The starting design is a 65-residue helical minibinder directed at a TfoX N-terminal domain-containing protein. All structures and binding outcomes described here are computed predictions, not measurements.

Target sequence: MSMPRPDEEMKQFFAAVMPSDPHIHIRPMFGNLAGFINGNMFVGLYGQQIFIRLPEDERSRLVEQEGASLFSPMPGKPMKEYVTLPEQWRETPDTITTWIEQSLQWVSAMPEKIPAKKKPSTKKSKDV

Starting design: MIFSKNQLRLLDYLDYLIGSSNSKDRKEAREIKDRFLRLKRQGKLTQKIFNEIEEEGFLLQFKYP

Predicted complex (target, then binder):
């Protein structure tokens, strides 16, 4: 089964609900979109689904009380720490932004996920 | 070798994971990249196989948070 892709309207909507924090890095991801803070993903657009990363108690509350679902790009295998936001929240986009900000704050406290060091591509043998 | 736009996007994302601080990300992204390149070199990279590799690369980002 091929991976879904968002249309241009959905990409524009996703951009409009994103917080304006300049430290957020958005990357294309196989025709979808993912948002990172300090190298850790916290939000994304997968086809028509907006998903965010949250601690377990907040995920459970959204799933049980607000119509969210576990983010499951592969059937029967939900991704740890992620939920898909309710589709009806597109009618209340500020709600989406508020929850993306909750995810951003939680994930911002995590250790950076970046290579420890990058080495120069050129070595000078004369120094040895 | 000539790559399509979608193939270049896959390679760019796998190279991003190969630079990850997580050793399992690096190892698995390298394995996916090597398999993709081997299949393309051999002329065995069908659209179905490419879609499966794309999904594998996409899911790797969630596998080791």
């Amino acid at each position: 089964m091929s991976m879904p892709r968002p249309d241009e309207e959905m990409k524009q909507f996703f951009a409009a609900v994103m917080p304006s924090d300049p430290h957020i890095h958005i990357r294309p991801m196989f025709g979808n979109l993912a948002g990172f803070i300090n190298g850790n993903m916290f939000v994304g657009l997968y086809g028509q689904q907006i998903f965010i990363r949250l601690p377990e108690d907040e995920r459970s509350r959204l799933v049980e009380q607000e119509g969210a679902s576990l983010f499951s790009p592969m059937p029967g295998k939900p991704m740890k720490e992620y939920v898909t936001l309710p589709e009806q929240w597109r009618e209340t986009p500020d709600t989406i932004t508020t929850w993306i900000e909750q995810s951003l704050q939680w994930v911002s406290a995590m250790p950076e996920k970046i290579p420890a060091k990058k080495k120069p591509s050129t070595k000078k043998s004369k120094d040895v | 070798m000539i790559f399509s736009k979608n193939q270049l996007r896959l390679l760019d994302y796998l190279d991003y994971l190969i630079g990850s601080s997580n050793s399992k990300d690096r190892k698995e992204a390298r394995e996916i990249k090597d398999r993709f390149l081997r299949l393309k070199r051999q002329g065995k990279l069908t659209q179905k196989i490419f879609n499966e590799i794309e999904e594998e690369g996409f899911l790797l980002q969630f596998k080791y948070p």

The binder rests on the target mainly through helices 1 and 3. On helix 3, F58 lies among target M3, M29, F30, Y46 and P73, and F62 among target M41, F51, F71, M79 and Y82. On helix 1, L10, Y13 and Y16 cover target F30, M29 and R27. Binder D12, D25 and E54 form salt bridges with target R27, K113 and R5, respectively.

## Variant 1: D12E+E54W

D12E+E54W is predicted to impair binding. Binder D12 originally pairs with target R27, while E54 pairs with target R5 and touches M3 and F30. Tryptophan removes one charge and glutamate moves the other outward, but the variant cannot be placed reliably, so the cause remains uncertain.

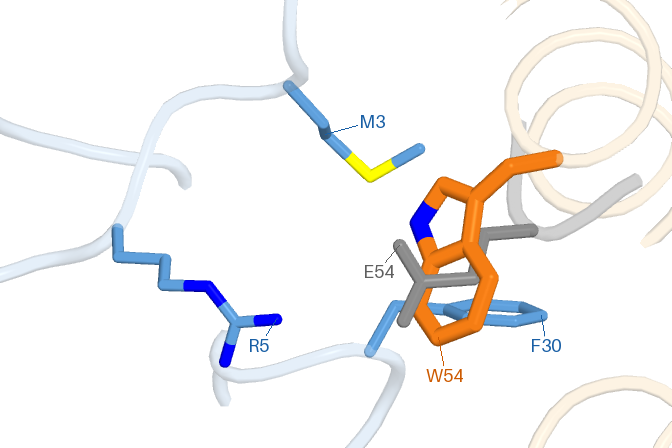
E54W beside target M3, R5 and F30, with the old side chain gray, the new one orange and target residues blue. In every panel, a dashed line is a polar contact in that particular model; the text counts only contacts that most of the models share.

## Variant 2: D12A+E54N

D12A+E54N gives a large predicted loss. No dependable binding arrangement emerges. Neither new side chain is charged, so giving up the salt bridges to both target R27 and R5 is a plausible explanation.

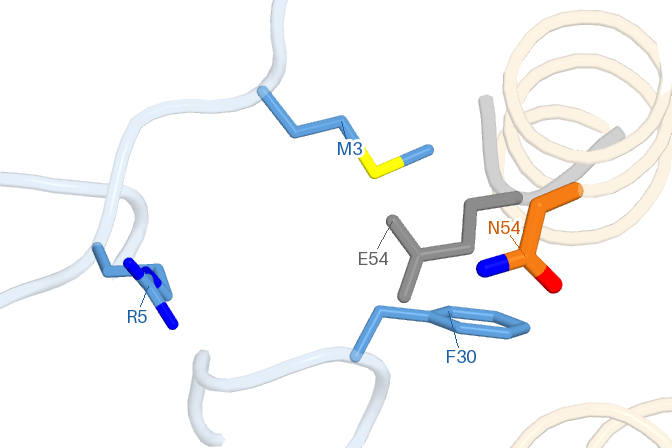
E54N with target M3, R5 and F30.

## Variant 3: E55M+P65E

E55M+P65E is predicted to improve binding and becomes the working design. Both original residues only graze the target. M55 now lays a nonpolar side chain against target P73, and E65 forms a salt bridge with target R53; either could account for the gain. Elsewhere, binder R9 reaches target G31, while D25 loses its pairing with target K113.

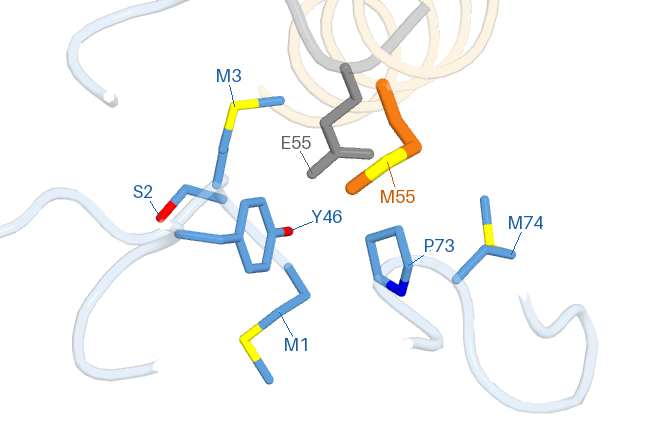
E55M among target M1, S2, M3, Y46, P73 and M74.

## Variant 4: E54D

E54D is predicted to be damaging. Aspartate keeps the charge and the contact with target F30 but, one carbon shorter, apparently cannot reach target R5 or M3. The binder also shifts, and helix 1 loses contacts with target R27, M29 and G31.

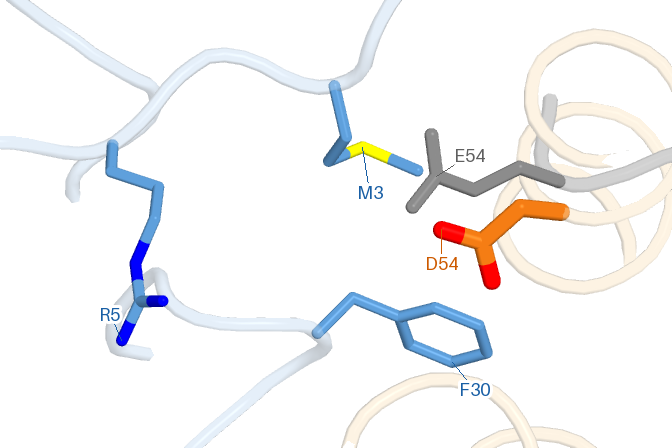
E54D near target M3, R5 and F30.

## Variant 5: L10Y+Y16D

L10Y+Y16D is much less likely to bind, by the model. Y10 meets target F30 as leucine does, whereas D16 gives up the tyrosine's contact with target R27 and finds no stable partner. The binder moves, separating F58 from target F71. Loss of the ring at position 16 may matter, though the mutations are not tested separately.

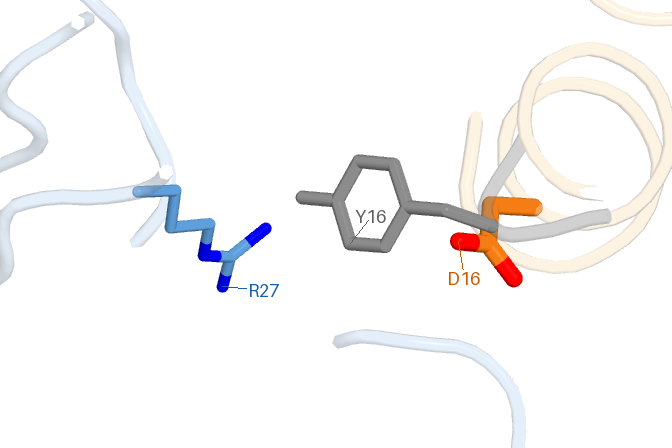
Y16D beside target R27.

## Variant 6: F62Y

F62Y is predicted to be very harmful. Phenylalanine occupies a hydrophobic pocket of target M41, F51, F71, M79 and Y82, and with tyrosine the complex is no longer well defined. The pocket probably has little room for a hydroxyl, or cannot repay the cost of burying it.

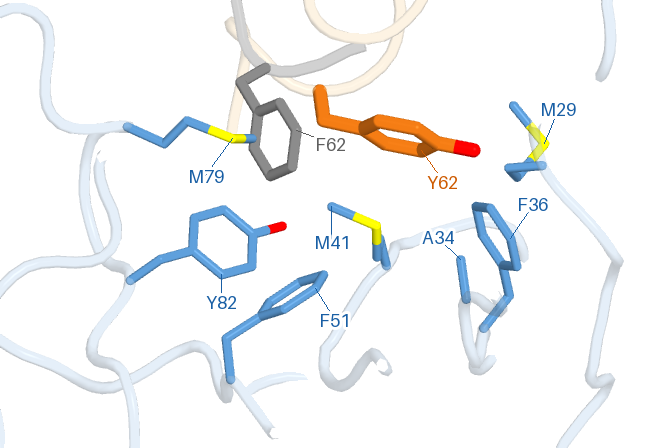
F62Y among target M29, A34, F36, M41, F51, M79 and Y82.

## Variant 7: F58Y

F58Y is predicted to be tolerated, with essentially no change, and is not carried forward. Either ring contacts target M3, M29, F30, Y46, F71 and P73, although binder Q61 loses target F36 in the variant. Unlike the site around position 62, this one seems to accommodate a hydroxyl.

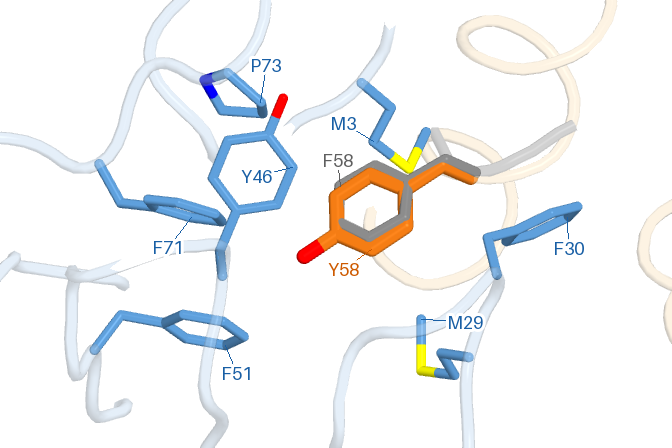
F58Y among target M3, M29, F30, Y46, F71 and P73.

## Variant 8: Y16E+E54W

Y16E+E54W brings a large predicted loss. It removes both the ring lying against target R27 and the acid paired with target R5. Either removal could be responsible, and the modelled placement is too uncertain to show new contacts.

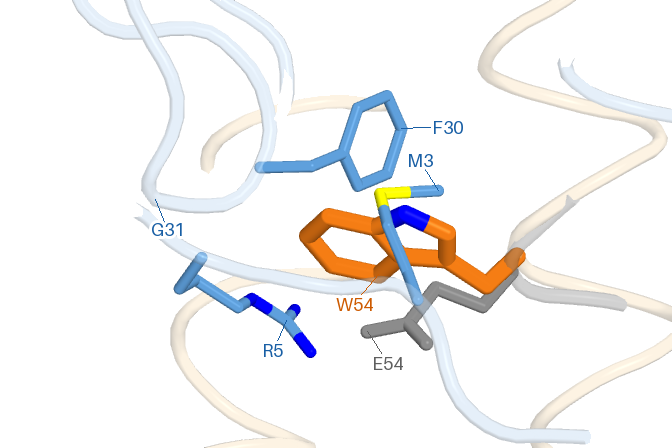
E54W, overlaid on the earlier design's pose, with target M3, R5, F30 and G31.

## Variant 9: F58W+E65S

F58W+E65S is predicted to impair binding severely. W58 keeps target M3, M29, F30 and Y46 but loses F71 and P73, suggesting that the larger ring fits differently. S65 touches target M41 in place of the salt bridge to R53. A new hydrogen bond from binder Y16 to target R27 evidently does not compensate.

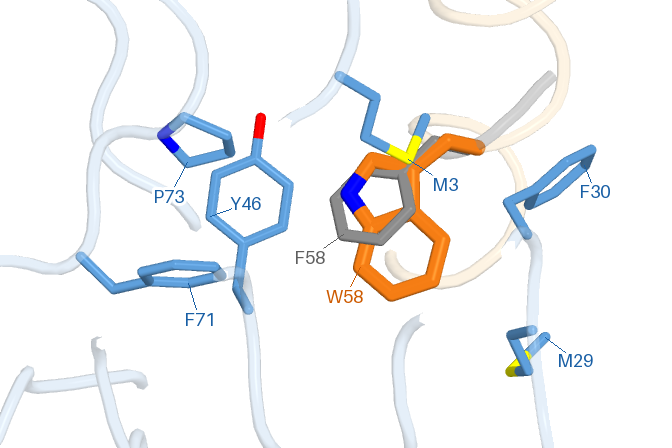
F58W with target M3, M29, F30, Y46, F71 and P73.

## Variant 10: F62H

With F62H, the design is far less likely to bind, by the model. The binder has no reliable position on the target. Histidine is smaller and more polar than phenylalanine; together with F62Y, this suggests that the pocket around target M41, F51 and F71 prefers a nonpolar ring.

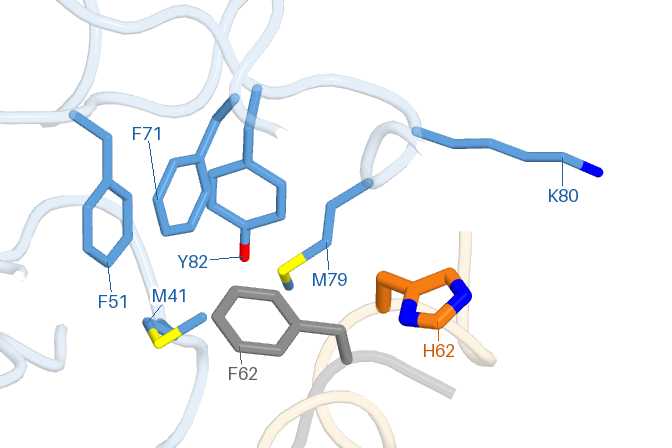
F62H among target M41, F51, F71, M79, K80 and Y82.

## Variant 11: F58S

F58S is predicted to be highly damaging. Serine is too small to span the surface from target M29 and F30 to F71 and P73. Lost hydrophobic burial is the likely cause, although no trustworthy complex is available to confirm it.

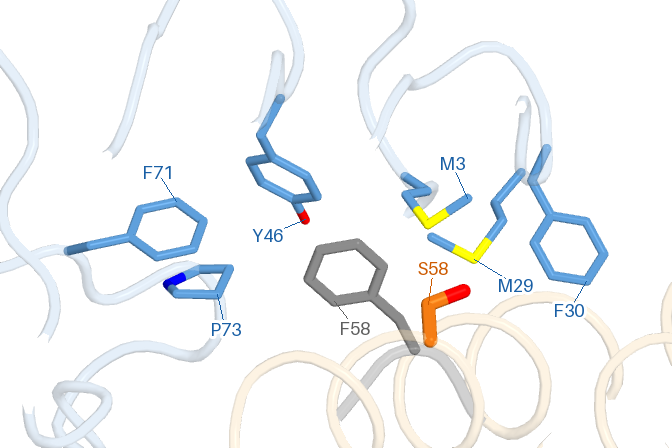
F58S with target M3, M29, F30, Y46, F71 and P73.

## Variant 12: G57K

G57K produces a large predicted loss. Glycine in helix 3 only brushes target F30, and the variant's placement is unresolved, so contacts explain little. A long, charged side chain may crowd a spot where the two proteins approach closely.

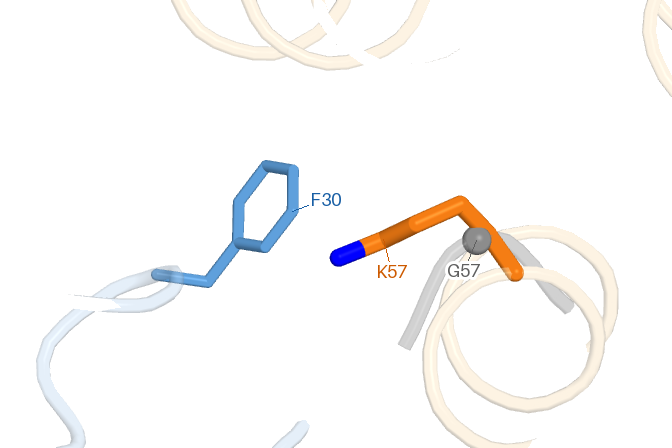
G57K beside target F30.

## Variant 13: F58I+Y64D

F58I+Y64D is predicted to be strongly harmful. F58 makes broad hydrophobic contact around target F30, whereas Y64 only skims target K113 in the working design. That makes loss of the ring at 58 the likelier cause, but the variant has no settled pose and neither mutation is isolated.

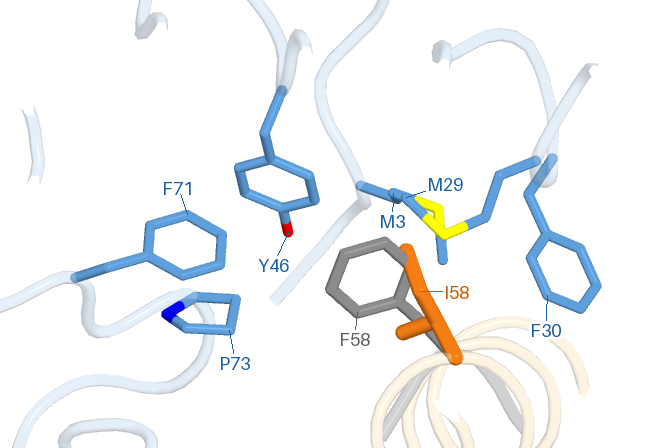
F58I among target M3, M29, F30, Y46, F71 and P73.

## Variant 14: L10P

L10P is predicted to impair binding. Proline still touches target F30, but the binder shifts: R9 leaves target G31, and M55 moves from target P73 to M3. Proline lacks the backbone NH needed for helical hydrogen bonding and may distort helix 1.

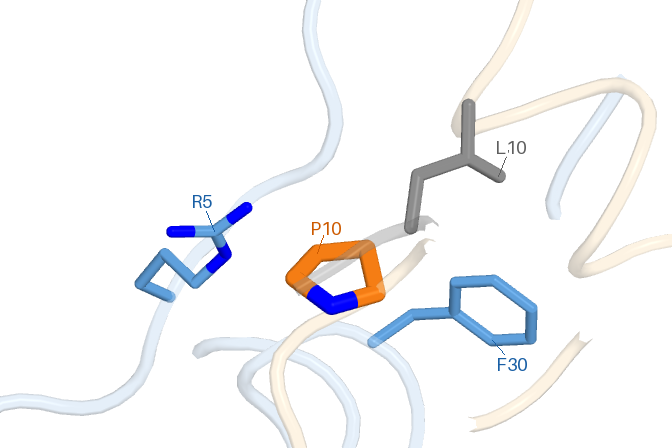
L10P near target R5 and F30.

## Variant 15: Y16D+M55K

Y16D+M55K results in a large predicted loss. D16 trades the contact with target R27 for a salt bridge to target K117. K55 retains target P73, hydrogen-bonds to its backbone, and adds M3 and M74. These new contacts do not explain the result, but every variant with an acid replacing Y16 fares poorly, always alongside a second mutation.

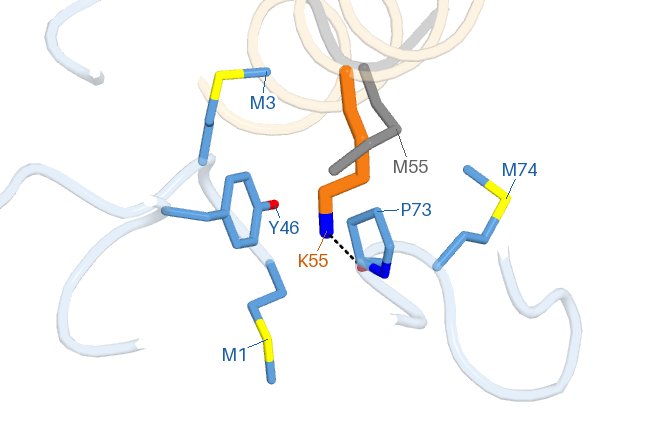
M55K among target M1, M3, Y46, P73 and M74.

## Variant 16: Q61V

Q61V gives a large predicted gain and joins the working design. Valine keeps the contacts with target M29 and M41 and drops F36, while binder E65 gains a hydrogen bond to target Y82. A compact nonpolar side chain may suit the two methionines and let the binder's C-terminus settle closer.

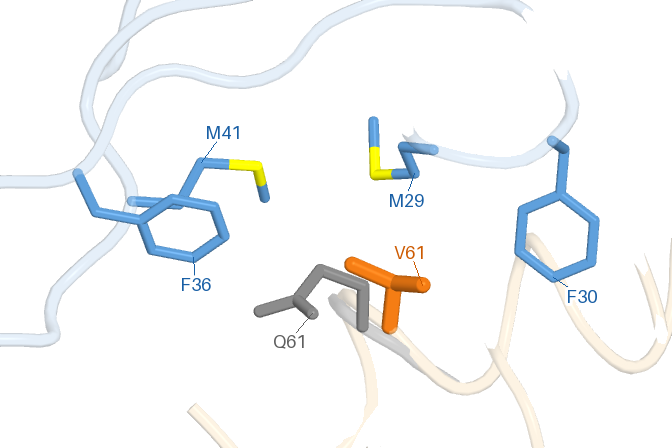
Q61V with target M29, F30, F36 and M41.

## Variant 17: G19E

G19E is predicted to be advantageous and is carried forward. Glycine scarcely reaches target K117, whereas glutamate lies along it, forms a salt bridge with it, and makes a backbone-to-backbone hydrogen bond with target A116. Replacing a flexible glycine may also steady helix 1.

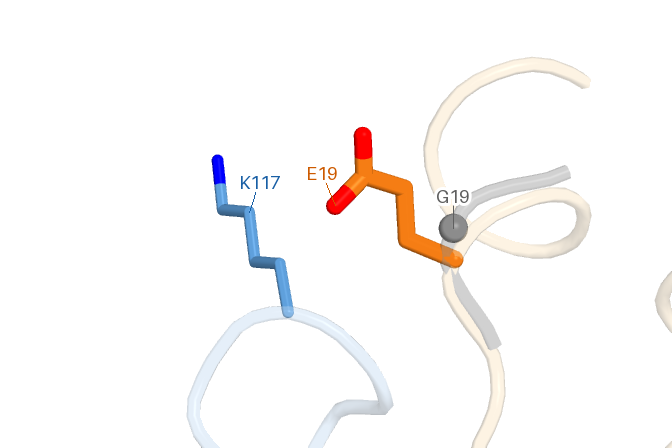
G19E beside target K117.

## Variant 18: R9Y+V61Q

R9Y+V61Q is predicted to be helpful, and both mutations enter the working design. Y9 removes a positive charge near target R5, keeps target F30 and G31, and adds P28; binder N6 now hydrogen-bonds to target R5. Q61 touches target M29 and M41, as valine does. Because V61Q reverses an earlier predicted gain, R9Y is the likelier contributor, though it is not tested alone.

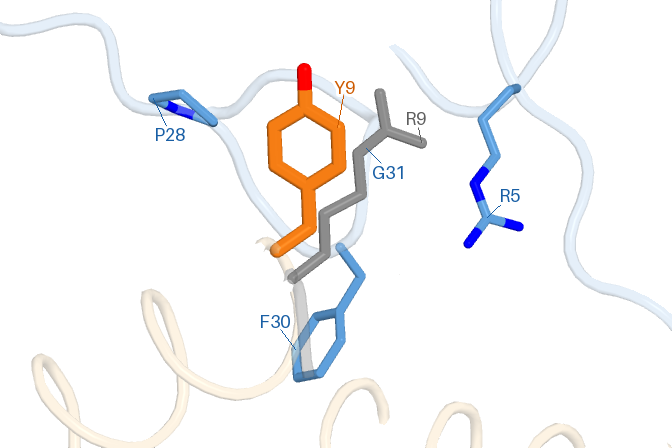
R9Y with target R5, P28, F30 and G31.

## Variant 19: E19M+E54Q

E19M+E54Q makes binding much less likely, by the model. M19 keeps the backbone hydrogen bond to target A116 but leaves K117, and Q54 touches target M3 and F30 without the salt bridge to R5. The binder shifts, and E65 loses its hold on target Y82. Either lost charge could contribute.

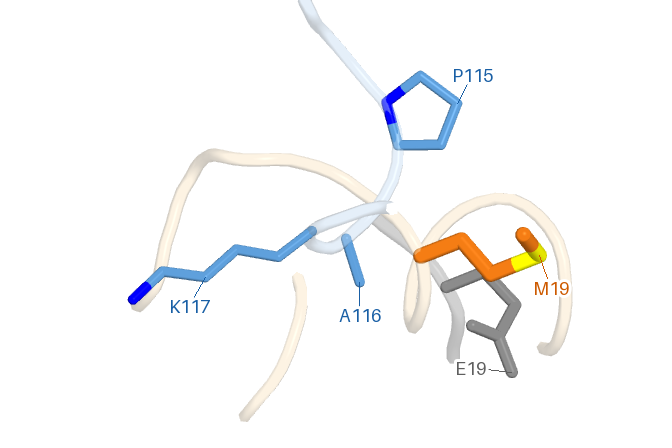
E19M near target P115, A116 and K117.

## The resulting design and the target's preferences

The best design overall is variant 18, which differs from the start by R9Y+G19E+E55M+P65E. It shows a large predicted gain over the starting design, and its interface is modelled with confidence.

Final design: MIFSKNQLYLLDYLDYLIESSNSKDRKEAREIKDRFLRLKRQGKLTQKIFNEIEMEGFLLQFKYE

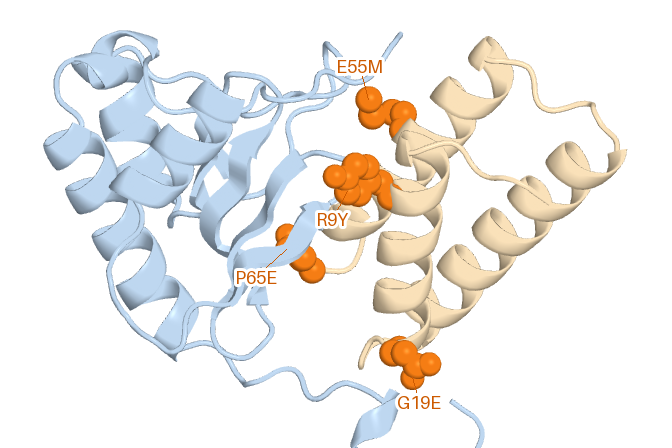
The final complex, with the target pale blue, the binder pale orange and side chains that differ from the start as orange spheres.

The predictions favor an interface built on two binder rings: phenylalanine at 62, and phenylalanine or tyrosine at 58. Around them, they favor acids facing the target's basic residues, most clearly glutamate at 54 for target R5 and at 19 near target K117. Binder D12 and E65, tyrosines at 9 and 16, and methionine at 55 also appear favorable, although the evidence comes only from paired mutations. At 61, valine is preferred in the only direct comparison, even though the best design carries glutamine.

The predictions disfavor polar rings at 62, serine at 58, lysine in place of G57, proline at 10 and a shorter acid at 54. Less certainly, they argue against removing the charge at 54 or placing an acid at 16.